# Mutating a minibinder against a bacterial ferredoxin

Target, a bacterial ferredoxin: MKQHTVIKVWVDTDVCLAHYLCVHEAPRVFEEREGAVSVHIKPEADTQLLRDESENLFWAAAICPVSAIKLKLDTGEVIDGDSEIIKQFIACQRRT

Starting binder: QSLDEILALIREAAIDMAFIIRYGDEEAIKRALELIEELAEYKNMPIVRIHMNEIAKVFKKYGYDDIVEEMRRKGLIDIN

A model of the two together, with the target as the first chain:
Amino acid sequence: MKQHTVIKVWVDTDVCLAHYLCVHEAPRVFEEREGAVSVHIKPEADTQLLRDESENLFWAAAICPVSAIKLKLDTGEVIDGDSEIIKQFIACQRRT
Amino acid sequence: QSLDEILALIREAAIDMAFIIRYGDEEAIKRALELIEELAEYKNMPIVRIHMNEIAKVFKKYGYDDIVEEMRRKGLIDIN
């Protein structure tokens, strides 16, 4: 049973629509800032926090309608909400 | 009806979508359908259609075609 861990996260601010669903899914990582047109990553979101929050980050990437949340995995792969690994993860989670 | 209030309704609908998809929350389905009805009053506003089209894409991606059809019936979305 292997779950990939997230080692890096970023937001494609060119496509983000500021739904703030990622804040809802991973509030320890993402934040809404007053007056901003896109979501921001908290400055305290270090590598250890990202590893601990990997499940929530997968959900944040999955739920973003424009796939603005990008994740780098411990395998070196970069994924987003359109990636097959995200779709497989969600399918496994929802089975129960 | 202010723009801020309409954006708040859109955010509430997005949150209900997340609860439906992640937790299978049936009460969130009822709330989402009520918000869709309320947002239908503003279906001609471009900001409403932009956000509703994106929300519908996520519902469709994860198999909630019935909710997508209700959004379409109310005139809120342009996607199939």

Every structure and binding verdict here comes from computation rather than experiment.

## Round 1

Binder Ile15 grazes target Leu21 and His24, while Ile21 rests against target Ile63. Is the Ile15→Leu, Ile21→Trp variant worth pursuing for binding?

Result: No, it is predicted to bind worse than the start, which remains the running best. No reliable pose emerges. Tryptophan may be too bulky here, but either mutation could be responsible.

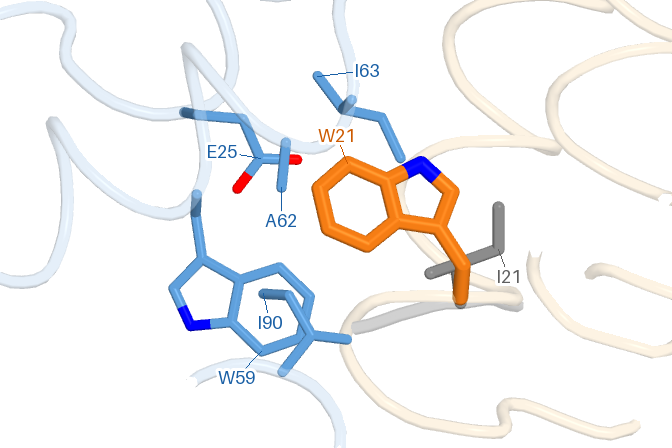
Ile21→Trp overlaid on the earlier pose near target Trp59 and Ile63, with the old side chain gray, the new orange and target residues blue. Dashes in these pictures mark polar contacts in a single prediction; some don't hold up in repeat predictions, and the text doesn't count them.

## Round 2

Binder Arg11 lies against target Tyr20 and forms a salt bridge with Glu32. Ala14 contacts target Leu21, and Glu54 meets target Pro65 and Val66. Could Arg11→Asp, Ala14→Asp and Glu54→Gln give a tighter hold?

Result: No, the predicted hold is looser, and the pose is uncertain. Asp11 might repel target Glu32, and Asp14 would put charge against a hydrophobic leucine.

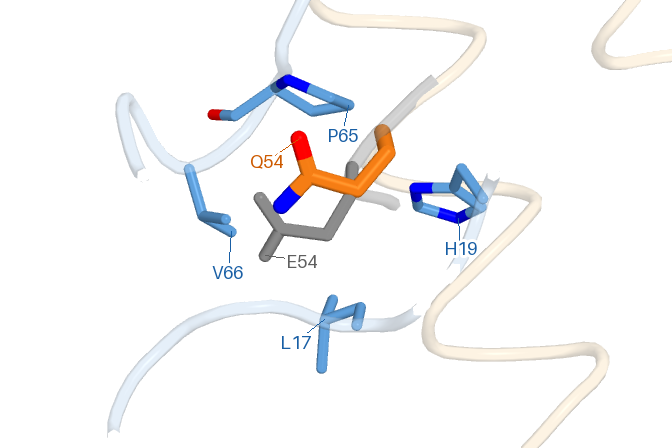
Glu54→Gln overlaid on the earlier pose, near target Pro65 and Val66.

## Round 3

Binder Ala14, in helix 1, sits against target Leu21. How does Ala14→Gly affect affinity?

Result: Predicted affinity increases, making this the running best. Gly14 only brushes Leu21. Losing the methyl group may let the helix settle more comfortably, though the contacts do not establish this.

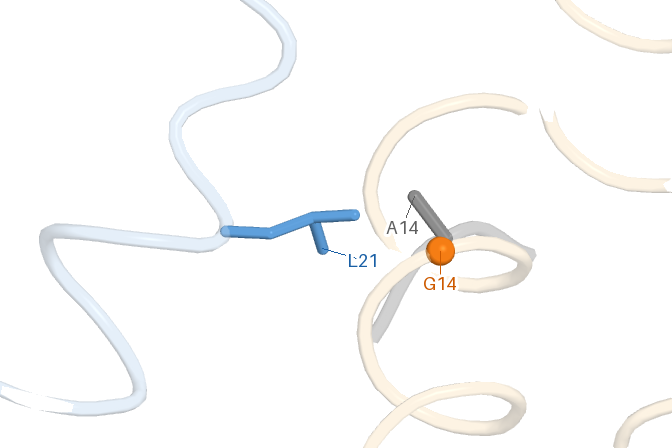
Ala14→Gly beside target Leu21.

## Round 4

Binder Ile55, in helix 3, just reaches target His19. What happens to binding with Ile55→Phe?

Result: Predicted binding stays about level, so the running best keeps Ile55. The phenyl ring lies against target His19 and Pro65, but added contact alone brings no clear gain.

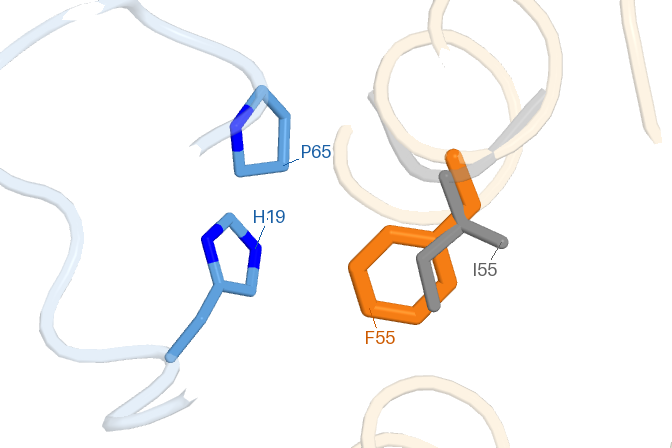
Ile55→Phe with target His19 and Pro65.

## Round 5

Binder Arg11 engages target Tyr20 and Glu32. Arg22 forms a salt bridge with target Glu25, hydrogen-bonds to Asn56 and rests on Trp59. Is the Arg11→Gly, Arg22→Asn variant worth pursuing?

Result: No, it is predicted to bind far worse, with no dependable pose. Neither replacement can form a salt bridge, a likely cause.

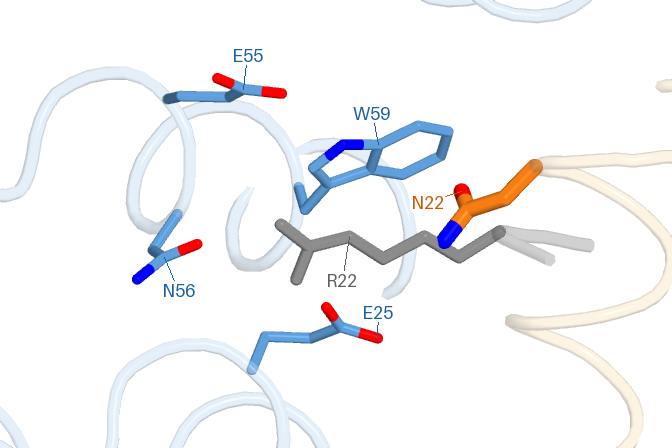
Arg22→Asn with target Glu25, Asn56 and Trp59.

## Round 6

Binder Phe19 contacts target His24, Ile55 grazes target His19, and Tyr64 leans on and hydrogen-bonds to target Arg94. Could Phe19→Lys, Ile55→Phe and Tyr64→Ser tighten the hold?

Result: Yes, the modelled hold is tighter, and all three enter the running best. Lys19 still contacts His24, and Phe55 covers His19 and Pro65. Ser64 makes no lasting contact, and binder Tyr62 loses its hydrogen bond to target Ala62's backbone. Phe55 alone was neutral, so the gain presumably involves the other mutations.

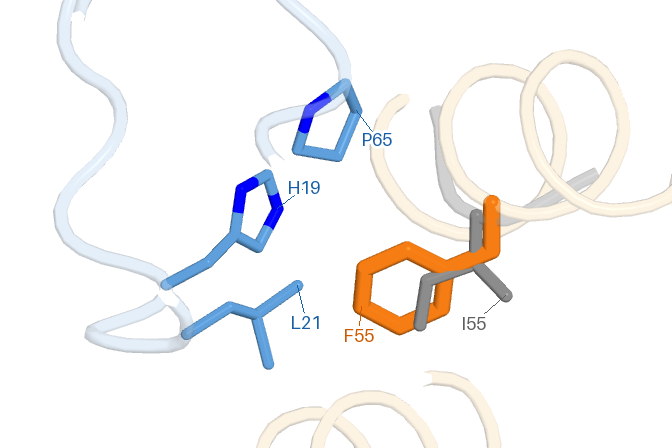
Ile55→Phe near target His19, Leu21 and Pro65.

## Round 7

Binder Met17 and Ala18 both contact target Ile63, and Lys19 meets target His24. How do Met17→Gln, Ala18→Leu and Lys19→Met affect affinity?

Result: Predicted affinity decreases. Gln17 hydrogen-bonds to Ile63's backbone, Leu18 reaches target His24, Glu25 and Ile63, and Met19 loses steady contact. A polar group may suit Ile63 poorly, or leucine may crowd the interface.

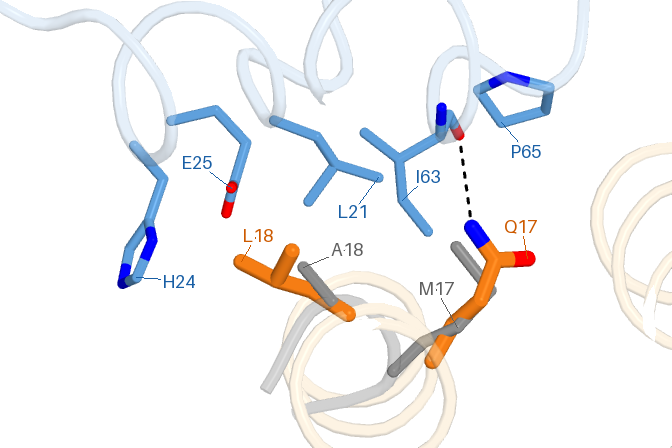
Ala18→Leu and Met17→Gln near target His24, Glu25 and Ile63.

## Round 8

Binder Ile15 skims target Leu21 and His24, and Arg22 engages target Glu25, Asn56 and Trp59. Tyr62 rests on target Ala62 and Ile90, its backbone hydrogen-bonding to Arg94. What happens with Ile15→Thr, Arg22→Lys and Tyr62→Arg?

Result: Predicted binding deteriorates sharply, leaving no trustworthy pose. Among several possible causes, Arg62 would bring positive charge to a hydrophobic patch near target Arg94.

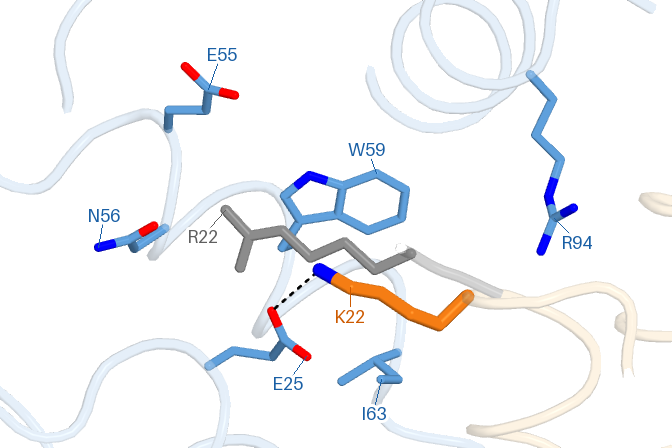
Arg22→Lys near target Glu25, Asn56 and Trp59.

## Round 9

Binder Ala18 contacts target Ile63, Arg22 engages target Glu25, Asn56 and Trp59, and Tyr62 meets target Ala62, Ile90 and Arg94. Is the Ala18→Ile, Arg22→Lys, Tyr62→Ile variant worth pursuing?

Result: No, it is predicted to bind far worse. Ile18 adds contact with target Leu21, His24 and Glu25. Lys22 keeps the salt bridge and Trp59 but loses Asn56, and Ile62 scarcely reaches Ile90 and Arg94. Charge alone may not replace arginine's branched hydrogen-bonding tip, though the other mutations could matter as much.

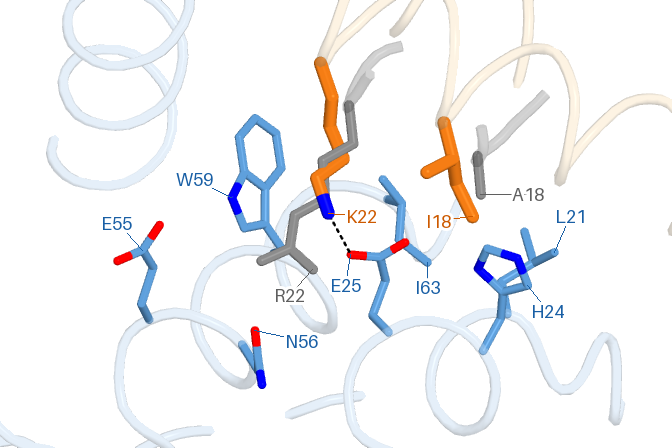
Arg22→Lys and Ala18→Ile with target Glu25, Asn56, Trp59 and Ile63.

## Round 10

Binder Ile15 lightly touches target Leu21 and His24, while Phe55 lies against target His19 and Pro65. Could Ile15→Val and Phe55→Tyr give a tighter hold?

Result: No, the predicted hold is much looser and the pose unresolved. Tyrosine's hydroxyl may be hard to accommodate, but every variant altering Ile15 has also lacked a reliable pose.

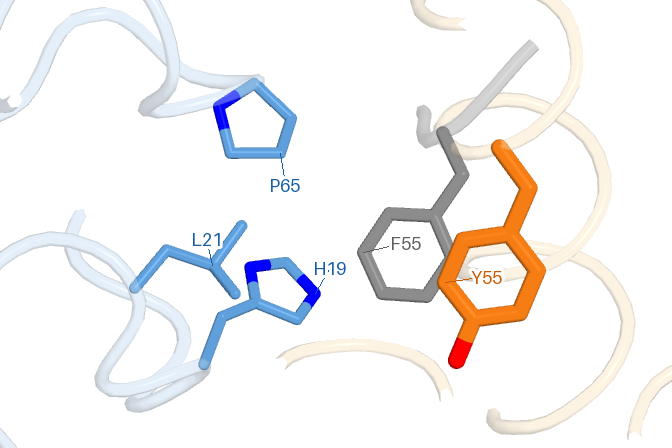
Phe55→Tyr overlaid on the earlier pose, near target His19 and Pro65.

## Round 11

Binder Arg22 engages target Glu25, Asn56 and Trp59. His51 contacts target Leu17 and hydrogen-bonds to His19, and Glu54 touches target Val66. How do Arg22→His, His51→Trp and Glu54→Leu affect affinity?

Result: Predicted affinity decreases. His22 hydrogen-bonds to Glu25 and keeps Trp59, but loses the salt bridge and Asn56. Trp51 and Leu54 both reach target Pro65, yet the His19 hydrogen bond disappears. Extra packing apparently fails to offset these polar losses.

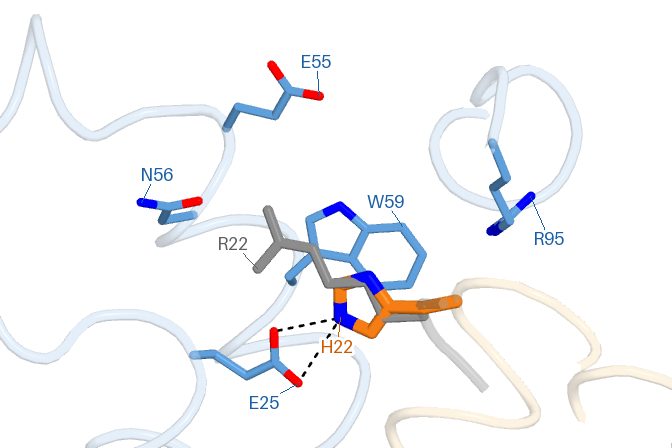
Arg22→His with target Glu25, Asn56 and Trp59.

## Round 12

Binder Arg11 engages target Tyr20 and Glu32, His51 meets target Leu17 and His19, and Phe55 covers target His19 and Pro65. What happens with Arg11→Tyr, His51→Phe and Phe55→Lys?

Result: Predicted binding deteriorates. Tyr11 keeps Tyr20 without the Glu32 salt bridge, and Phe51 packs without hydrogen-bonding. Lys55 hydrogen-bonds to His19 but leaves Pro65. Any of these losses could contribute.

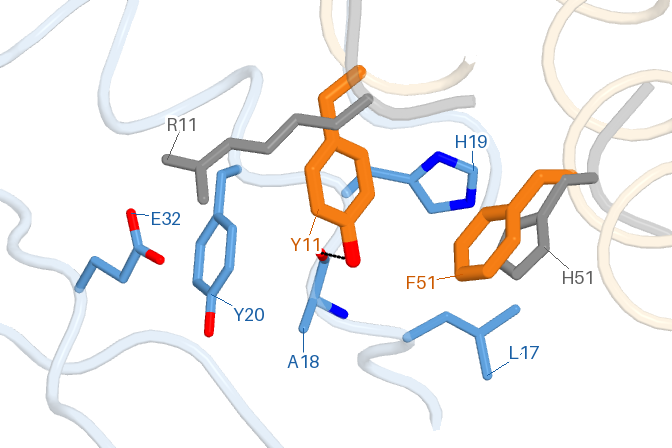
His51→Phe and Arg11→Tyr with target Leu17, His19, Tyr20 and Glu32.

## Round 13

Binder Phe55 and Val58 both rest on target Pro65, with Phe55 also against His19. Is the Phe55→Ile, Val58→Leu variant worth pursuing?

Result: No, it is predicted to bind worse. Ile55 keeps only His19, while Leu58 adds target Ile63. Binder His51 loses target Leu17, and Tyr62 loses target Ala62. Since isoleucine and phenylalanine tied in round 4, the larger Leu58 may be displacing helix 3.

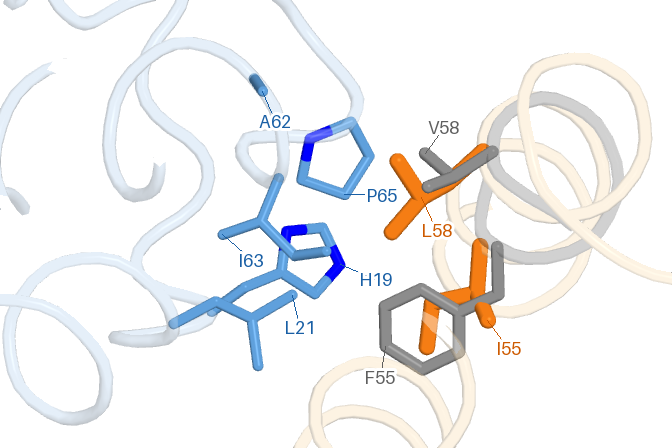
Val58→Leu and Phe55→Ile near target His19, Ile63 and Pro65.

## Round 14

Binder Arg11 lies on target Tyr20 and pairs with Glu32, while His51 touches target Leu17 and hydrogen-bonds to His19. Could Arg11→Leu and His51→Phe tighten the hold?

Result: No, the computed hold is looser. Leu11 merely grazes His19 and Tyr20, and Phe51 contacts only His19. Neither has a polar group, which these sites seem to prefer.

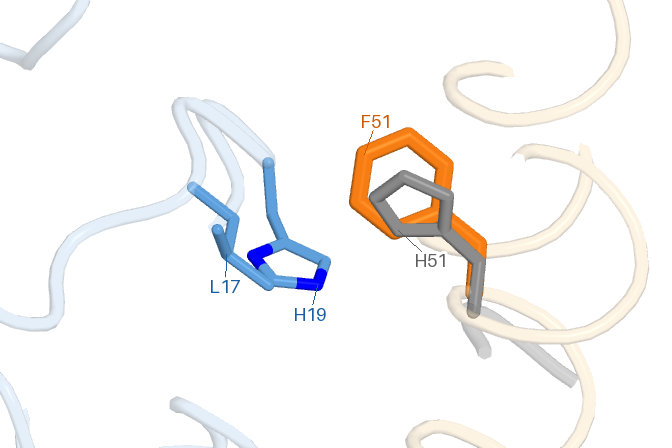
His51→Phe beside target Leu17 and His19.

## Round 15

Binder Ile50 has no steady target contact, while His51 meets target Leu17 and hydrogen-bonds to His19. How do Ile50→Arg and His51→Asp affect affinity?

Result: Predicted affinity increases greatly, and both join the running best. Arg50 takes over the Leu17 contact, Asp51 hydrogen-bonds to His19, and binder Tyr62 regains its hydrogen bond to target Ala62's backbone. A carboxylate may partner histidine better, but neither mutation is tested alone.

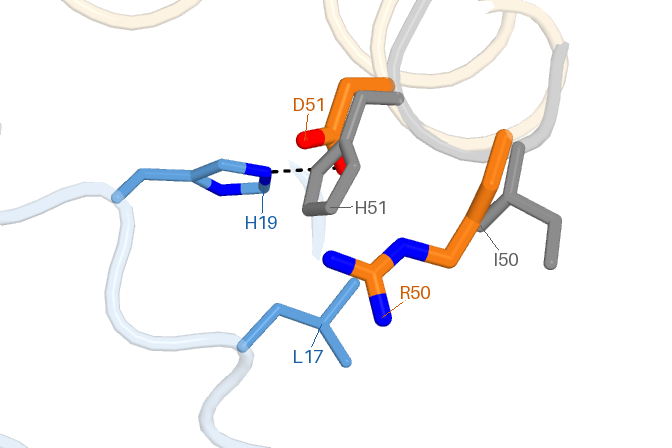
His51→Asp and Ile50→Arg with target Leu17 and His19.

## Round 16

Binder Gln1 and Ser64, both in loops, have no lasting target contacts, while Glu54 lies against target Pro65 and Val66. What happens with Gln1→Met, Glu54→Leu and Ser64→Tyr?

Result: Predicted binding improves, and all three enter the running best. Met1 makes no steady contact, Tyr64 brushes target Arg94, and Leu54 rests on Pro65 and Val66. Leucine plausibly suits this nonpolar patch, and its partner mutations may explain the loss in round 11.

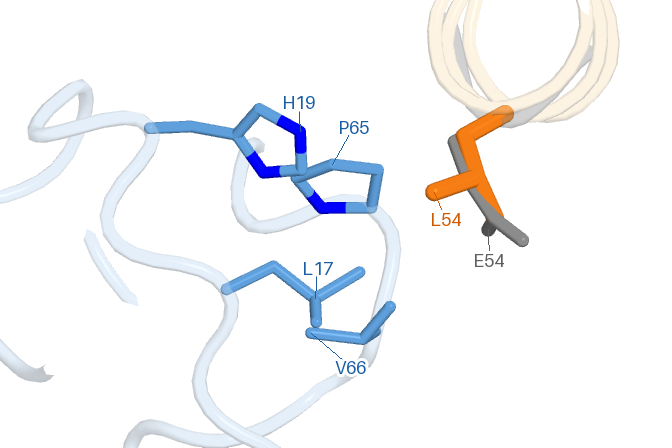
Glu54→Leu beside target Pro65 and Val66.

## What this target wants

The best design overall has a confidently modelled interface and is predicted to bind far better than the start. It carries Gln1→Met, Ala14→Gly, Phe19→Lys, Ile50→Arg, His51→Asp, Glu54→Leu and Ile55→Phe.

Final binder: MSLDEILALIREAGIDMAKIIRYGDEEAIKRALELIEELAEYKNMPIVRRDMNLFAKVFKKYGYDDIVEEMRRKGLIDIN

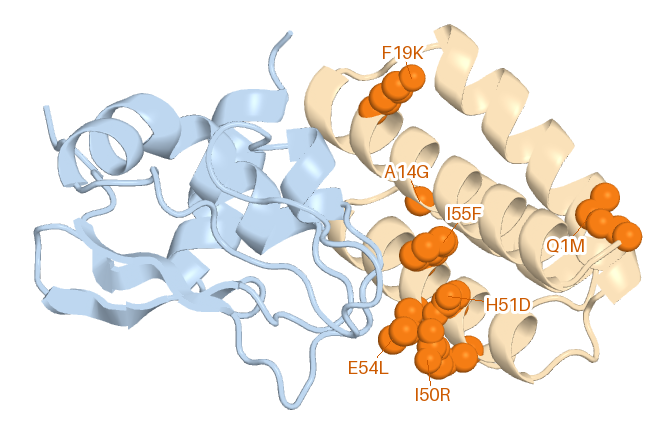
The final complex, with the target pale blue, the binder pale orange and side chains that differ from the start as orange spheres.

On binder helix 1, the predictions favor arginines at 11 and 22, paired with target Glu32 and Glu25. They favor glycine at 14, Ile15 against target His24, and nonpolar Met17, Ala18 and Ile21 around target Ile63.

On helix 3, they favor Arg50 against target Leu17, together with Asp51 hydrogen-bonding to target His19. Hydrophobic Leu54, Phe55 and Val58 surround target Pro65, and aromatic Tyr62 covers target Ala62 and Ile90. Binder Lys57 and Lys61, never varied, hydrogen-bond to the target backbone at Pro65 and Gly81.

The predictions disfavor replacing Arg11, Ile15, Arg22 or Tyr62, enlarging residues 18, 21 or 58, and putting phenylalanine or tryptophan at 51. Each warning rests on combined mutations, so none is isolated.